# Side-chain changes in a nanobody against a Paracoccaceae DUF6950 domain-containing protein

The nanobody (VHH) covered a surface of the DUF6950 domain-containing protein formed by an N-terminal helix, the loop following it, and a loop and strand near the C-terminus. All structures and effects described here came from computation, and none was measured experimentally.

Target sequence: MAEGLNAYLARTWDRPFVWGECDCTLWVADWCAERWGQDPAASFRGRYSTQDEAEALTAGGLLETIRPFMGFLVEWTEARPGDVGVVMIDGRETAAIRTENGWAVKSLAGMGEANMPALAIWGS

Starting nanobody: QLQLVESGGGLVQAGGSMRLSCAASGSVAGYRFGWHRQAPGKQRELVAAINGDFTLYDDSVKGRFTISRDNTKNTVYLQMNSLKVEDTAVYYCARYGKDNSGKAYWGQGTQVTVSS

In silico complex, binder last:
């Protein structure tokens, strides 16, 4: 069981969505930094502040873009609560945090949960 | 103007159950809602939250409290079981804005008192 997962979700439940500060990807990266002391998004921070700029940085797909930065974790075929991954939401590769019941995501509509297979899974 | 009215609070013995209701003057469908509580001398804290089928609970109430909604009655509920004296607080319903700005609309609160 990942310590502090529910505390992170509760603390960030109503944190505003802002491209380049707290968006679908950076919200997951902040969890990684809190959980494992490593920020997989460090080289991307400060490089974008709009949706168009974020999409340009991940034009080859989010998964291929972030995979080189995930080496501090093990890639798994099954997820455990607190693991992170990439899921497909409305045709868009989306970073997510594994909960007991699915994949938590942060979007313009707030925090939600998707129940679907992940394209990739990383954990301790 | 959106109005949220909490009801169902009162005095209950430890180990008992109580259901709070949050009646909204507009639609609850498609909105995120939360129940917060504030005990005397403490900061208001999130107790439970709901967005669609997603629910989230503070660790101190997980397994004992259940948030739910009824879109046809424009009402959000908090079912509280196995109540403890430390659950004593004013409970507030909040609806969060669609623009995800962090701004919320709050009810006036309902007192829950758990006696030993």
């Amino acid at each position: 069981m990942a310590e502090g997962l529910n505390a992170y979700l509760a603390r960030t439940w109503d944190r505003p969505f802002v491209w380049g500060e707290c968006d679908c990807t950076l919200w997951v990266a902040d969890w990684c930094a809190e959980r494992w002391g490593q920020d997989p998004a460090a080289s991307f921070r400060g490089r974008y502040s709009t949706q168009d700029e974020a999409e340009a940085l991940t034009a080859g797909g989010l998964l291929e873009t972030i995979r080189p930065f995930m080496g501090f974790l093990v890639e798994w075929t099954e997820a455990r609560p607190g693991d992170v991954g990439v899921v497909m939401i409305d045709g868009r590769e989306t970073a997510a945090i594994r909960t007991e019941n699915g994949w938590a995501v942060k979007s313009l509509a707030g925090m939600g949960e998707a129940n679907m297979p992940a394209l990739a899974i990383w954990g301790s | 103007q959106l109005q949220l009215v909490e009801s169902g609070g009162g005095l209950v013995q430890a180990g008992g159950s109580m259901r709070l209701s949050c009646a909204a003057s507009g639609s609850v469908a498609g909105y995120r809602f939360g129940w917060h509580r504030q005990a005397p001398g403490k900061q208001r804290e999130l107790v439970a939250a709901i967005n669609g089928d997603f629910t989230l609970y503070d660790d101190s109430v997980k397994g004992r409290f259940t948030i739910s909604r009824d879109n046809t009655k424009n009402t959000v509920y908090l079912q509280m079981n196995s109540l403890k004296v430390e659950d004593t607080a004013v409970y507030y319903c909040a609806r969060y804005g669609k623009d995800n700005s962090g701004k919320a609309y709050w009810g006036q609160g309902t007192q829950v008192t758990v006696s030993s």

Numbering is sequential along each chain and follows no antibody scheme. Residues belong to the nanobody unless assigned to the target. Initially, Arg32, Leu46, Ala49, Phe54, Leu56 and Tyr96 gathered around target Trp13, while Asp59 hydrogen-bonded to target Asn6 and Lys62 formed a salt bridge with target Glu100. Each design was made from, and compared with, the best so far, termed the reference.

1. Phe54Leu/Lys98Thr/Gly102Ala replaced a CDR2 ring lying against target Trp13, Met111, Gly112 and Glu113, and two CDR3 residues that grazed target Leu108 and Pro16, respectively. Predicted binding was greatly reduced. No reliable complex emerged, possibly because leucine could not cover the strand as a flat ring did.

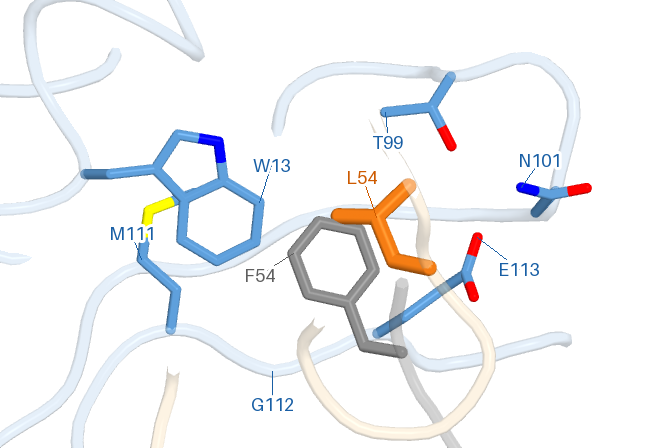
Phe54Leu (old side chain gray, new orange) beside target Trp13 and Met111 to Glu113 (blue). Dashes in these pictures mark polar contacts in a single prediction; some don't hold up in repeat predictions, and the text doesn't count them.

2. Gly97Lys/Lys98Arg/Asn100Asp altered CDR3, where Gly97 had no lasting contact, Lys98 brushed target Leu108, and Asn100 rested on target Pro16 and Phe17. Predicted affinity fell sharply, and the binding mode was uncertain. A carboxylate beside nonpolar residues, or the loss of glycine's flexibility, may have been costly.

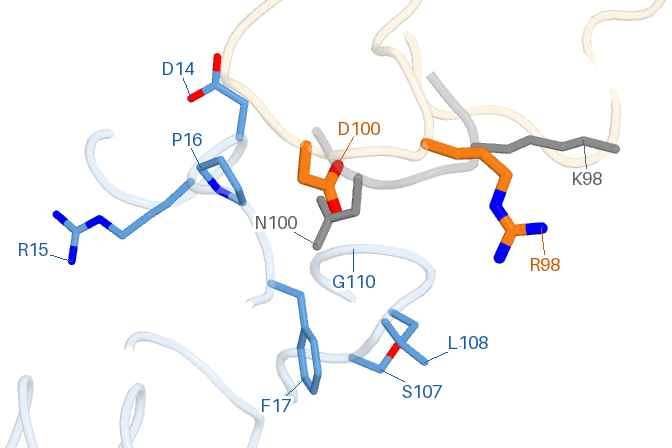
Asn100Asp and Lys98Arg, overlaid on the reference pose, near target Pro16, Phe17 and Leu108.

3. Phe33Tyr/Phe54Leu added a hydroxyl to a CDR1 residue at the fringe of target Trp13 and removed the ring spanning that tryptophan and the strand. The design was predicted to bind much more weakly, with no dependable placement. Sharing Phe54Leu with design 1 cast suspicion on that change without isolating it.

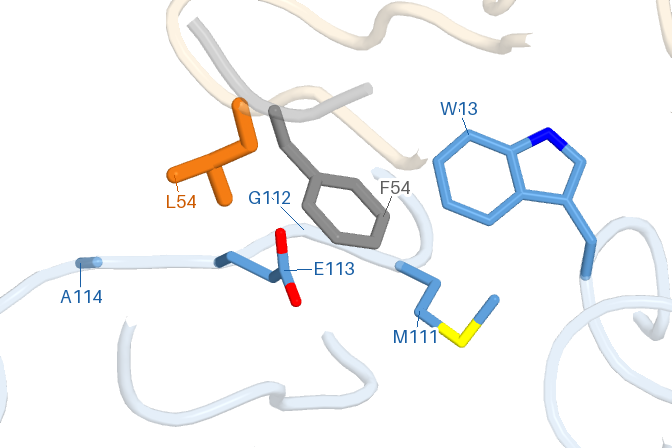
Phe54Leu with target Trp13, Met111, Gly112 and Glu113.

4. Arg32Met/Asn100Tyr changed the CDR1 arginine, which contacted target Trp13 and Gly110 and hydrogen-bonded to the target Ala109 backbone, and the asparagine beside target Pro16 and Phe17. By the model, binding became far less likely. New contacts could not be assigned, but methionine's inability to donate that hydrogen bond offered one explanation.

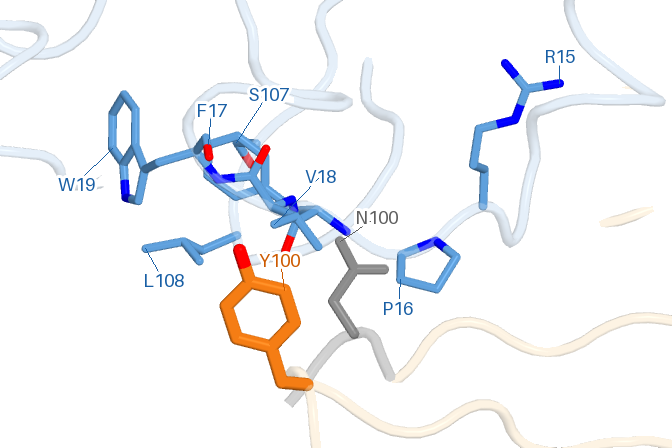
Asn100Tyr, overlaid on the reference pose, near target Pro16 and Phe17.

5. Phe54Met/Ser101Tyr exchanged the ring on target Trp13 and the strand for a flexible chain, and enlarged a serine with no persistent contact. Predicted binding was strongly reduced, leaving the interface unresolved. Like leucine, methionine may have supplied hydrophobicity without the necessary shape, although the tyrosine could also have interfered.

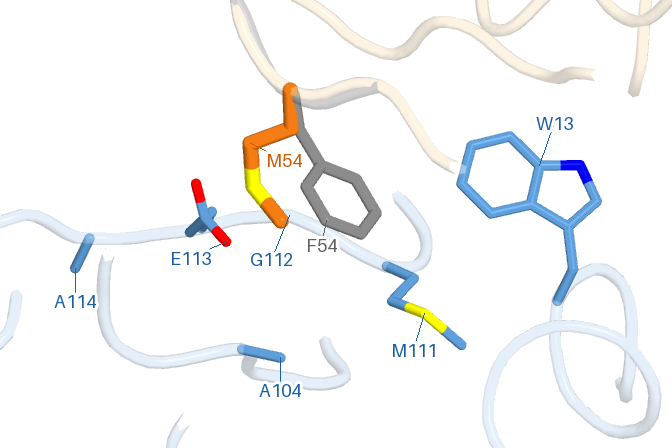
Phe54Met, overlaid on the reference pose, beside target Trp13 and Met111 to Glu113.

6. Ala29Ser/Arg32Met/Phe33Tyr lay within CDR1: Ala29 had no stable contact, Arg32 bonded to the target Ala109 backbone, and Phe33 skimmed target Trp13. Predicted affinity dropped steeply. No convincing complex formed, again consistent with a need for the arginine, though Phe33Tyr had also appeared in design 3.

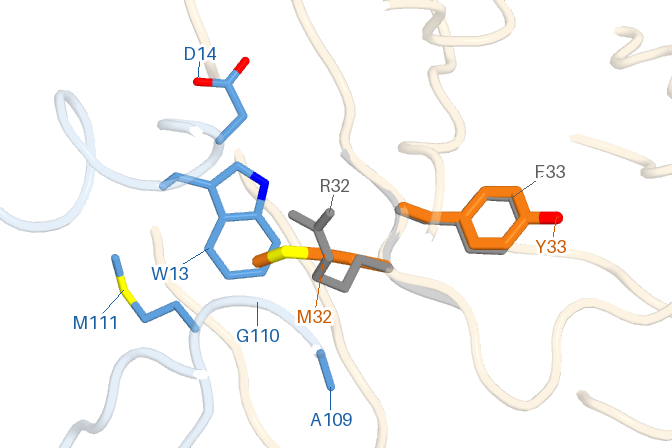
Arg32Met and Phe33Tyr, overlaid on the reference pose, near target Trp13, Ala109 and Gly110.

7. Tyr96Met/Asn100Met replaced the CDR3 tyrosine against target Trp13 and Asp14 and the asparagine against target Pro16 and Phe17. Much weaker binding was predicted, and the geometry remained doubtful. Both changes removed hydrogen-bonding groups, which may have mattered beside this partly polar loop.

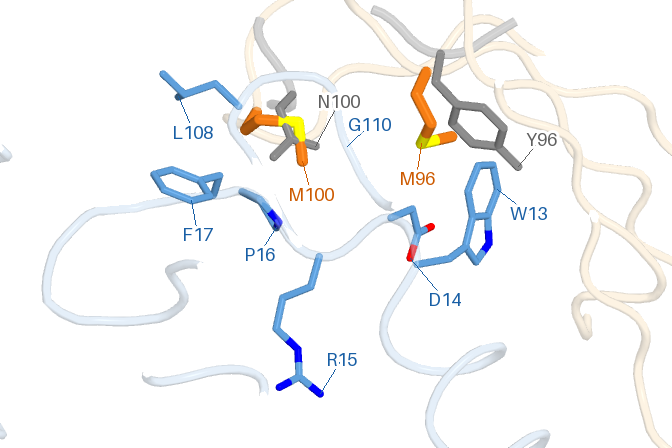
Tyr96Met and Asn100Met with target Trp13, Asp14, Pro16 and Phe17.

8. Arg32Met/Asn100Tyr/Lys103Ser again altered the partners of target Ala109 and Pro16, and also shortened a lysine lacking steady contact. The design was far less likely to bind, by the model, and had no trustworthy orientation. Serine evidently did not rescue the pair from design 4.

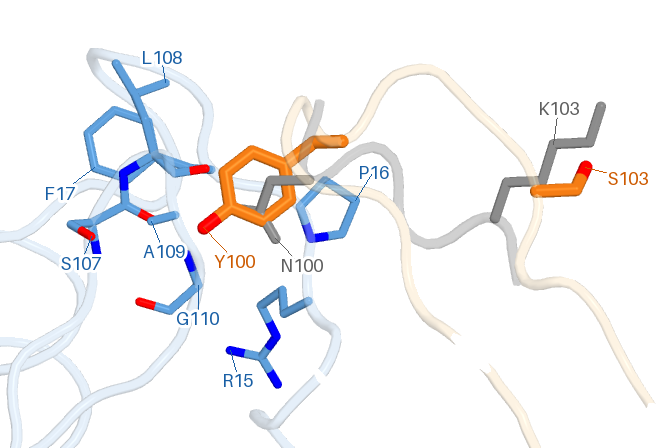
Asn100Tyr and Lys103Ser, overlaid on the reference pose, near target Pro16, Phe17 and Leu108.

9. Asn51Tyr/Leu56Gln affected CDR2, where Asn51 hydrogen-bonded to the target Met111 backbone and Leu56 sat against target Leu9, Ala10 and Trp13. Predicted binding was greatly reduced, with no interpretable contacts. Tyrosine may have been too large to preserve the bond, and glutamine too polar for the helical patch.

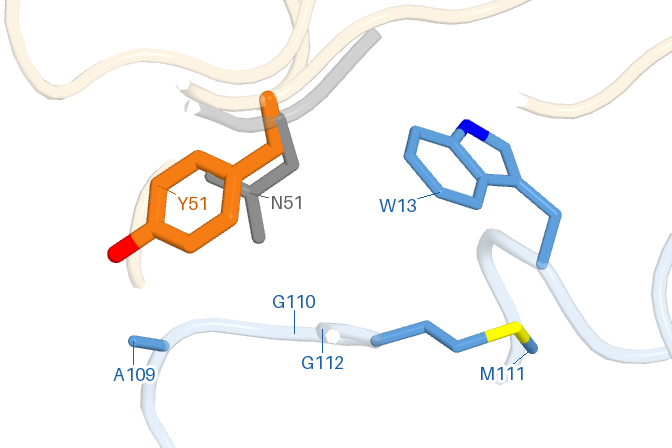
Asn51Tyr, overlaid on the reference pose, beside target Trp13 and Met111.

10. Leu56Val/Gly102Ala shortened the side chain on target Leu9, Ala10 and Trp13 and added a methyl group to the glycine grazing target Pro16. The design was predicted to bind much more tightly and became the reference. Val56 kept all three partners, Ala102 had no steady contact, and Lys62 now reached target Asn6. Compact valine may have fitted the helix better, or alanine may have stiffened CDR3; the contacts alone did not explain the gain.

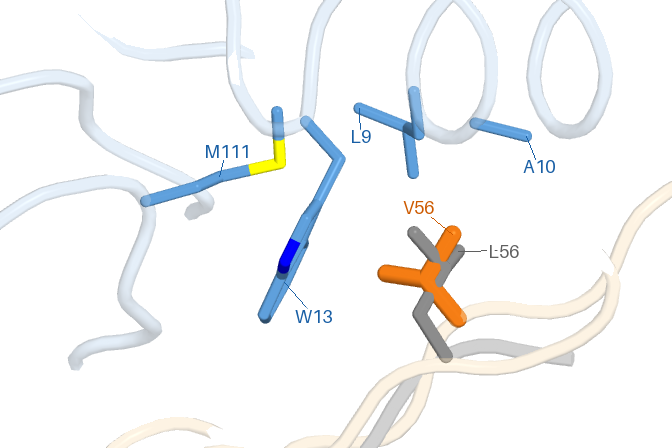
Leu56Val with target Leu9, Ala10 and Trp13.

11. Asn51Tyr/Tyr96Arg/Lys98Tyr replaced the asparagine touching target Trp13 and bonded to target Met111, the tyrosine on target Trp13 and Asp14, and the lysine skirting target Leu108 and Ala109. Predicted affinity fell far below that of the new reference. The complex was poorly defined; as in design 9, losing the Asn51 hydrogen bond was a plausible contributor.

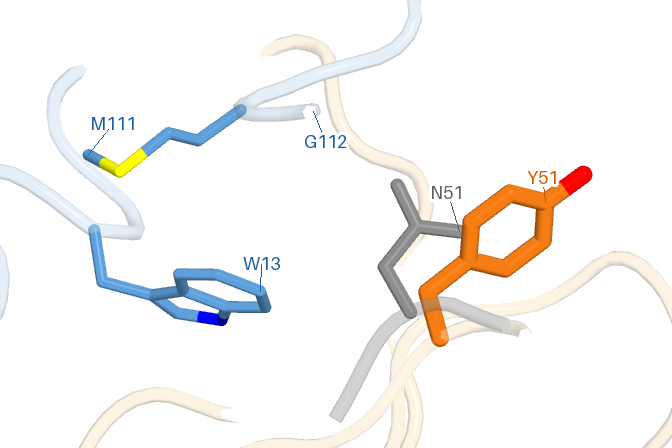
Asn51Tyr, overlaid on the reference pose, near target Trp13, Met111 and Gly112.

12. Arg32Gln/Ile50Phe shortened the residue contacting target Trp13, Ala109 and Gly110, and enlarged a CDR2 residue in marginal contact with target Trp13. Binding was predicted to be much weaker, and no credible arrangement was found. Glutamine, like methionine, lacked arginine's reach and charge, but the added ring might equally have distorted CDR2.

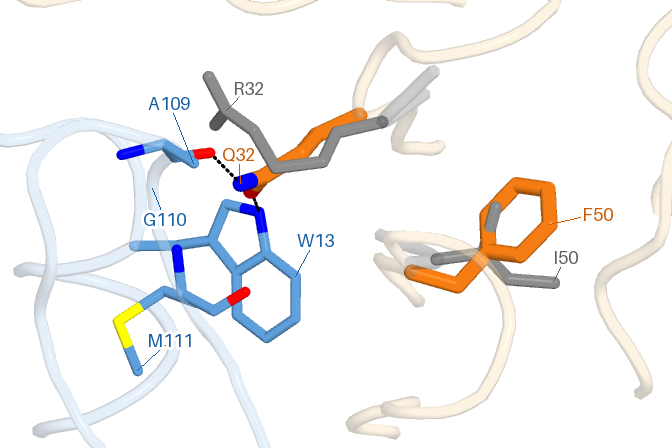
Arg32Gln and Ile50Phe with target Trp13, Ala109 and Gly110.

13. Phe33Ile/Ala49Ile/Asp58Glu enlarged Ala49, which lay directly against target Trp13, while Phe33 and Asp58 only brushed target Trp13 and Ala10, respectively. The model made binding far less likely and gave no firm placement. Isoleucine at position 49 may have crowded the space occupied by the tryptophan.

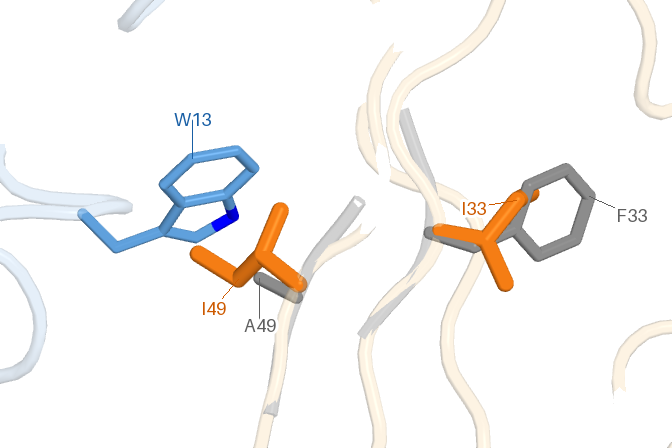
Ala49Ile and Phe33Ile, overlaid on the reference pose, with target Trp13.

14. Asp58Ile/Tyr96Gln/Lys103Asn changed the aspartate grazing target Ala10, the tyrosine on target Trp13 and Asp14, and a lysine without a steady partner. Predicted binding was improved, and all three changes passed into the reference. Gln96 lay against target Trp13 and hydrogen-bonded to its backbone, Asn103 bonded to target Asp14, and Ile58 remained peripheral. Arg32 gained packing against target Ala109, whereas Lys62 left target Asn6, and Asn100 lost its contact with target Pro16 and a bond to the target Phe17 backbone. The bonds from the two new amides plausibly outweighed these losses.

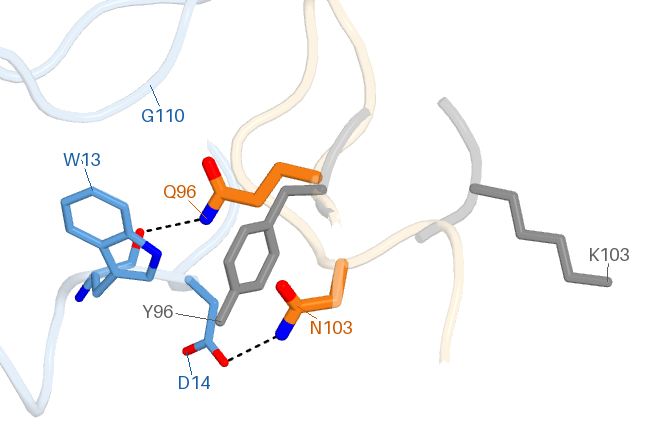
Tyr96Gln and Lys103Asn with target Trp13, Asp14 and Gly110.

15. Val56Leu/Gln96Tyr restored two starting residues, replacing the valine on target Leu9, Ala10 and Trp13 and the glutamine bonded to the target Trp13 backbone. Predicted affinity fell greatly. Leu56 touched target Leu9 and Trp13 but missed Ala10, and Tyr96 met target Trp13 and Asp14 without the backbone bond. Asn100 regained target Pro16 and Phe17, yet Asn103 lost its bond to target Asp14 and Arg32 its packing on target Ala109. The smaller pair thus appeared to seat the nanobody better, although their contributions were not separated.

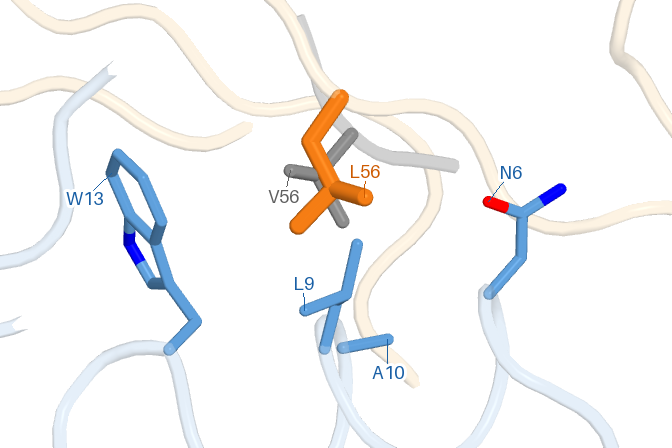
Val56Leu with target Asn6, Leu9, Ala10 and Trp13.

16. Ala49Phe/Val56Tyr/Ser101Val put rings at two positions facing target Trp13, the second also touching target Leu9 and Ala10, and replaced a serine lying loosely along both target loops. The design was predicted to bind far more weakly. Its contacts were indeterminate, but overfilling the space around the tryptophan seemed likely, as with Ala49Ile.

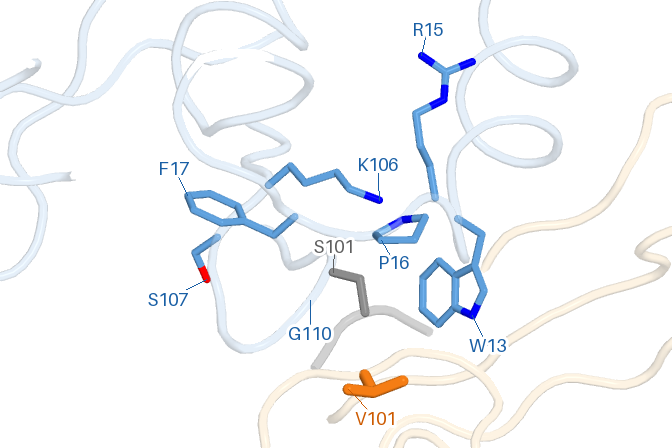
Ser101Val, overlaid on the reference pose, near target Arg15, Pro16, Phe17 and Ser107.

Design 14 was the best overall. It carried Leu56Val/Asp58Ile/Tyr96Gln/Gly102Ala/Lys103Asn and was predicted to bind much more tightly than the starting nanobody, through a confidently modelled interface.

Final nanobody: QLQLVESGGGLVQAGGSMRLSCAASGSVAGYRFGWHRQAPGKQRELVAAINGDFTVYIDSVKGRFTISRDNTKNTVYLQMNSLKVEDTAVYYCARQGKDNSANAYWGQGTQVTVSS

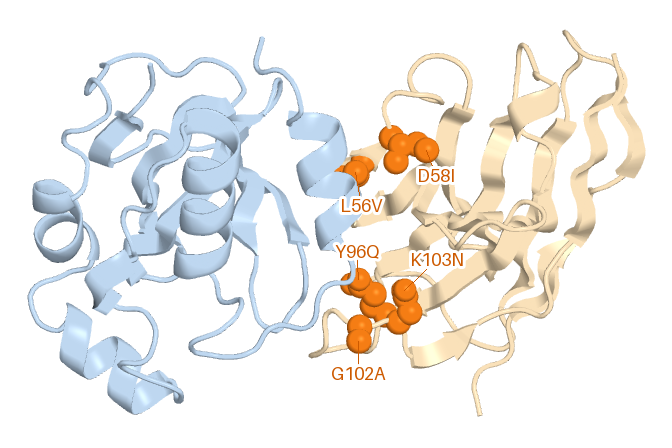
The final complex, with the target pale blue, the nanobody pale orange and side chains differing from the start as orange spheres.

Overall, the predictions favored a close-fitting enclosure for target Trp13: small Ala49, framework Leu46 and compact, nonpolar Val56 against the helix, and aromatic Phe54 across the strand. Around it they favored hydrogen bonds to the target backbone, from Arg32 to Ala109, Asn51 to Met111, Gln96 to Trp13 and the Asn100 main chain to Leu108, with Asp59 and Asn103 engaging target Asn6 and Asp14. Because changes always came in groups, these individual preferences remained inferences. The predictions argued against added bulk at positions 49 and 56, a nonaromatic residue at 54, and replacement of Arg32, Asn51 or Asn100.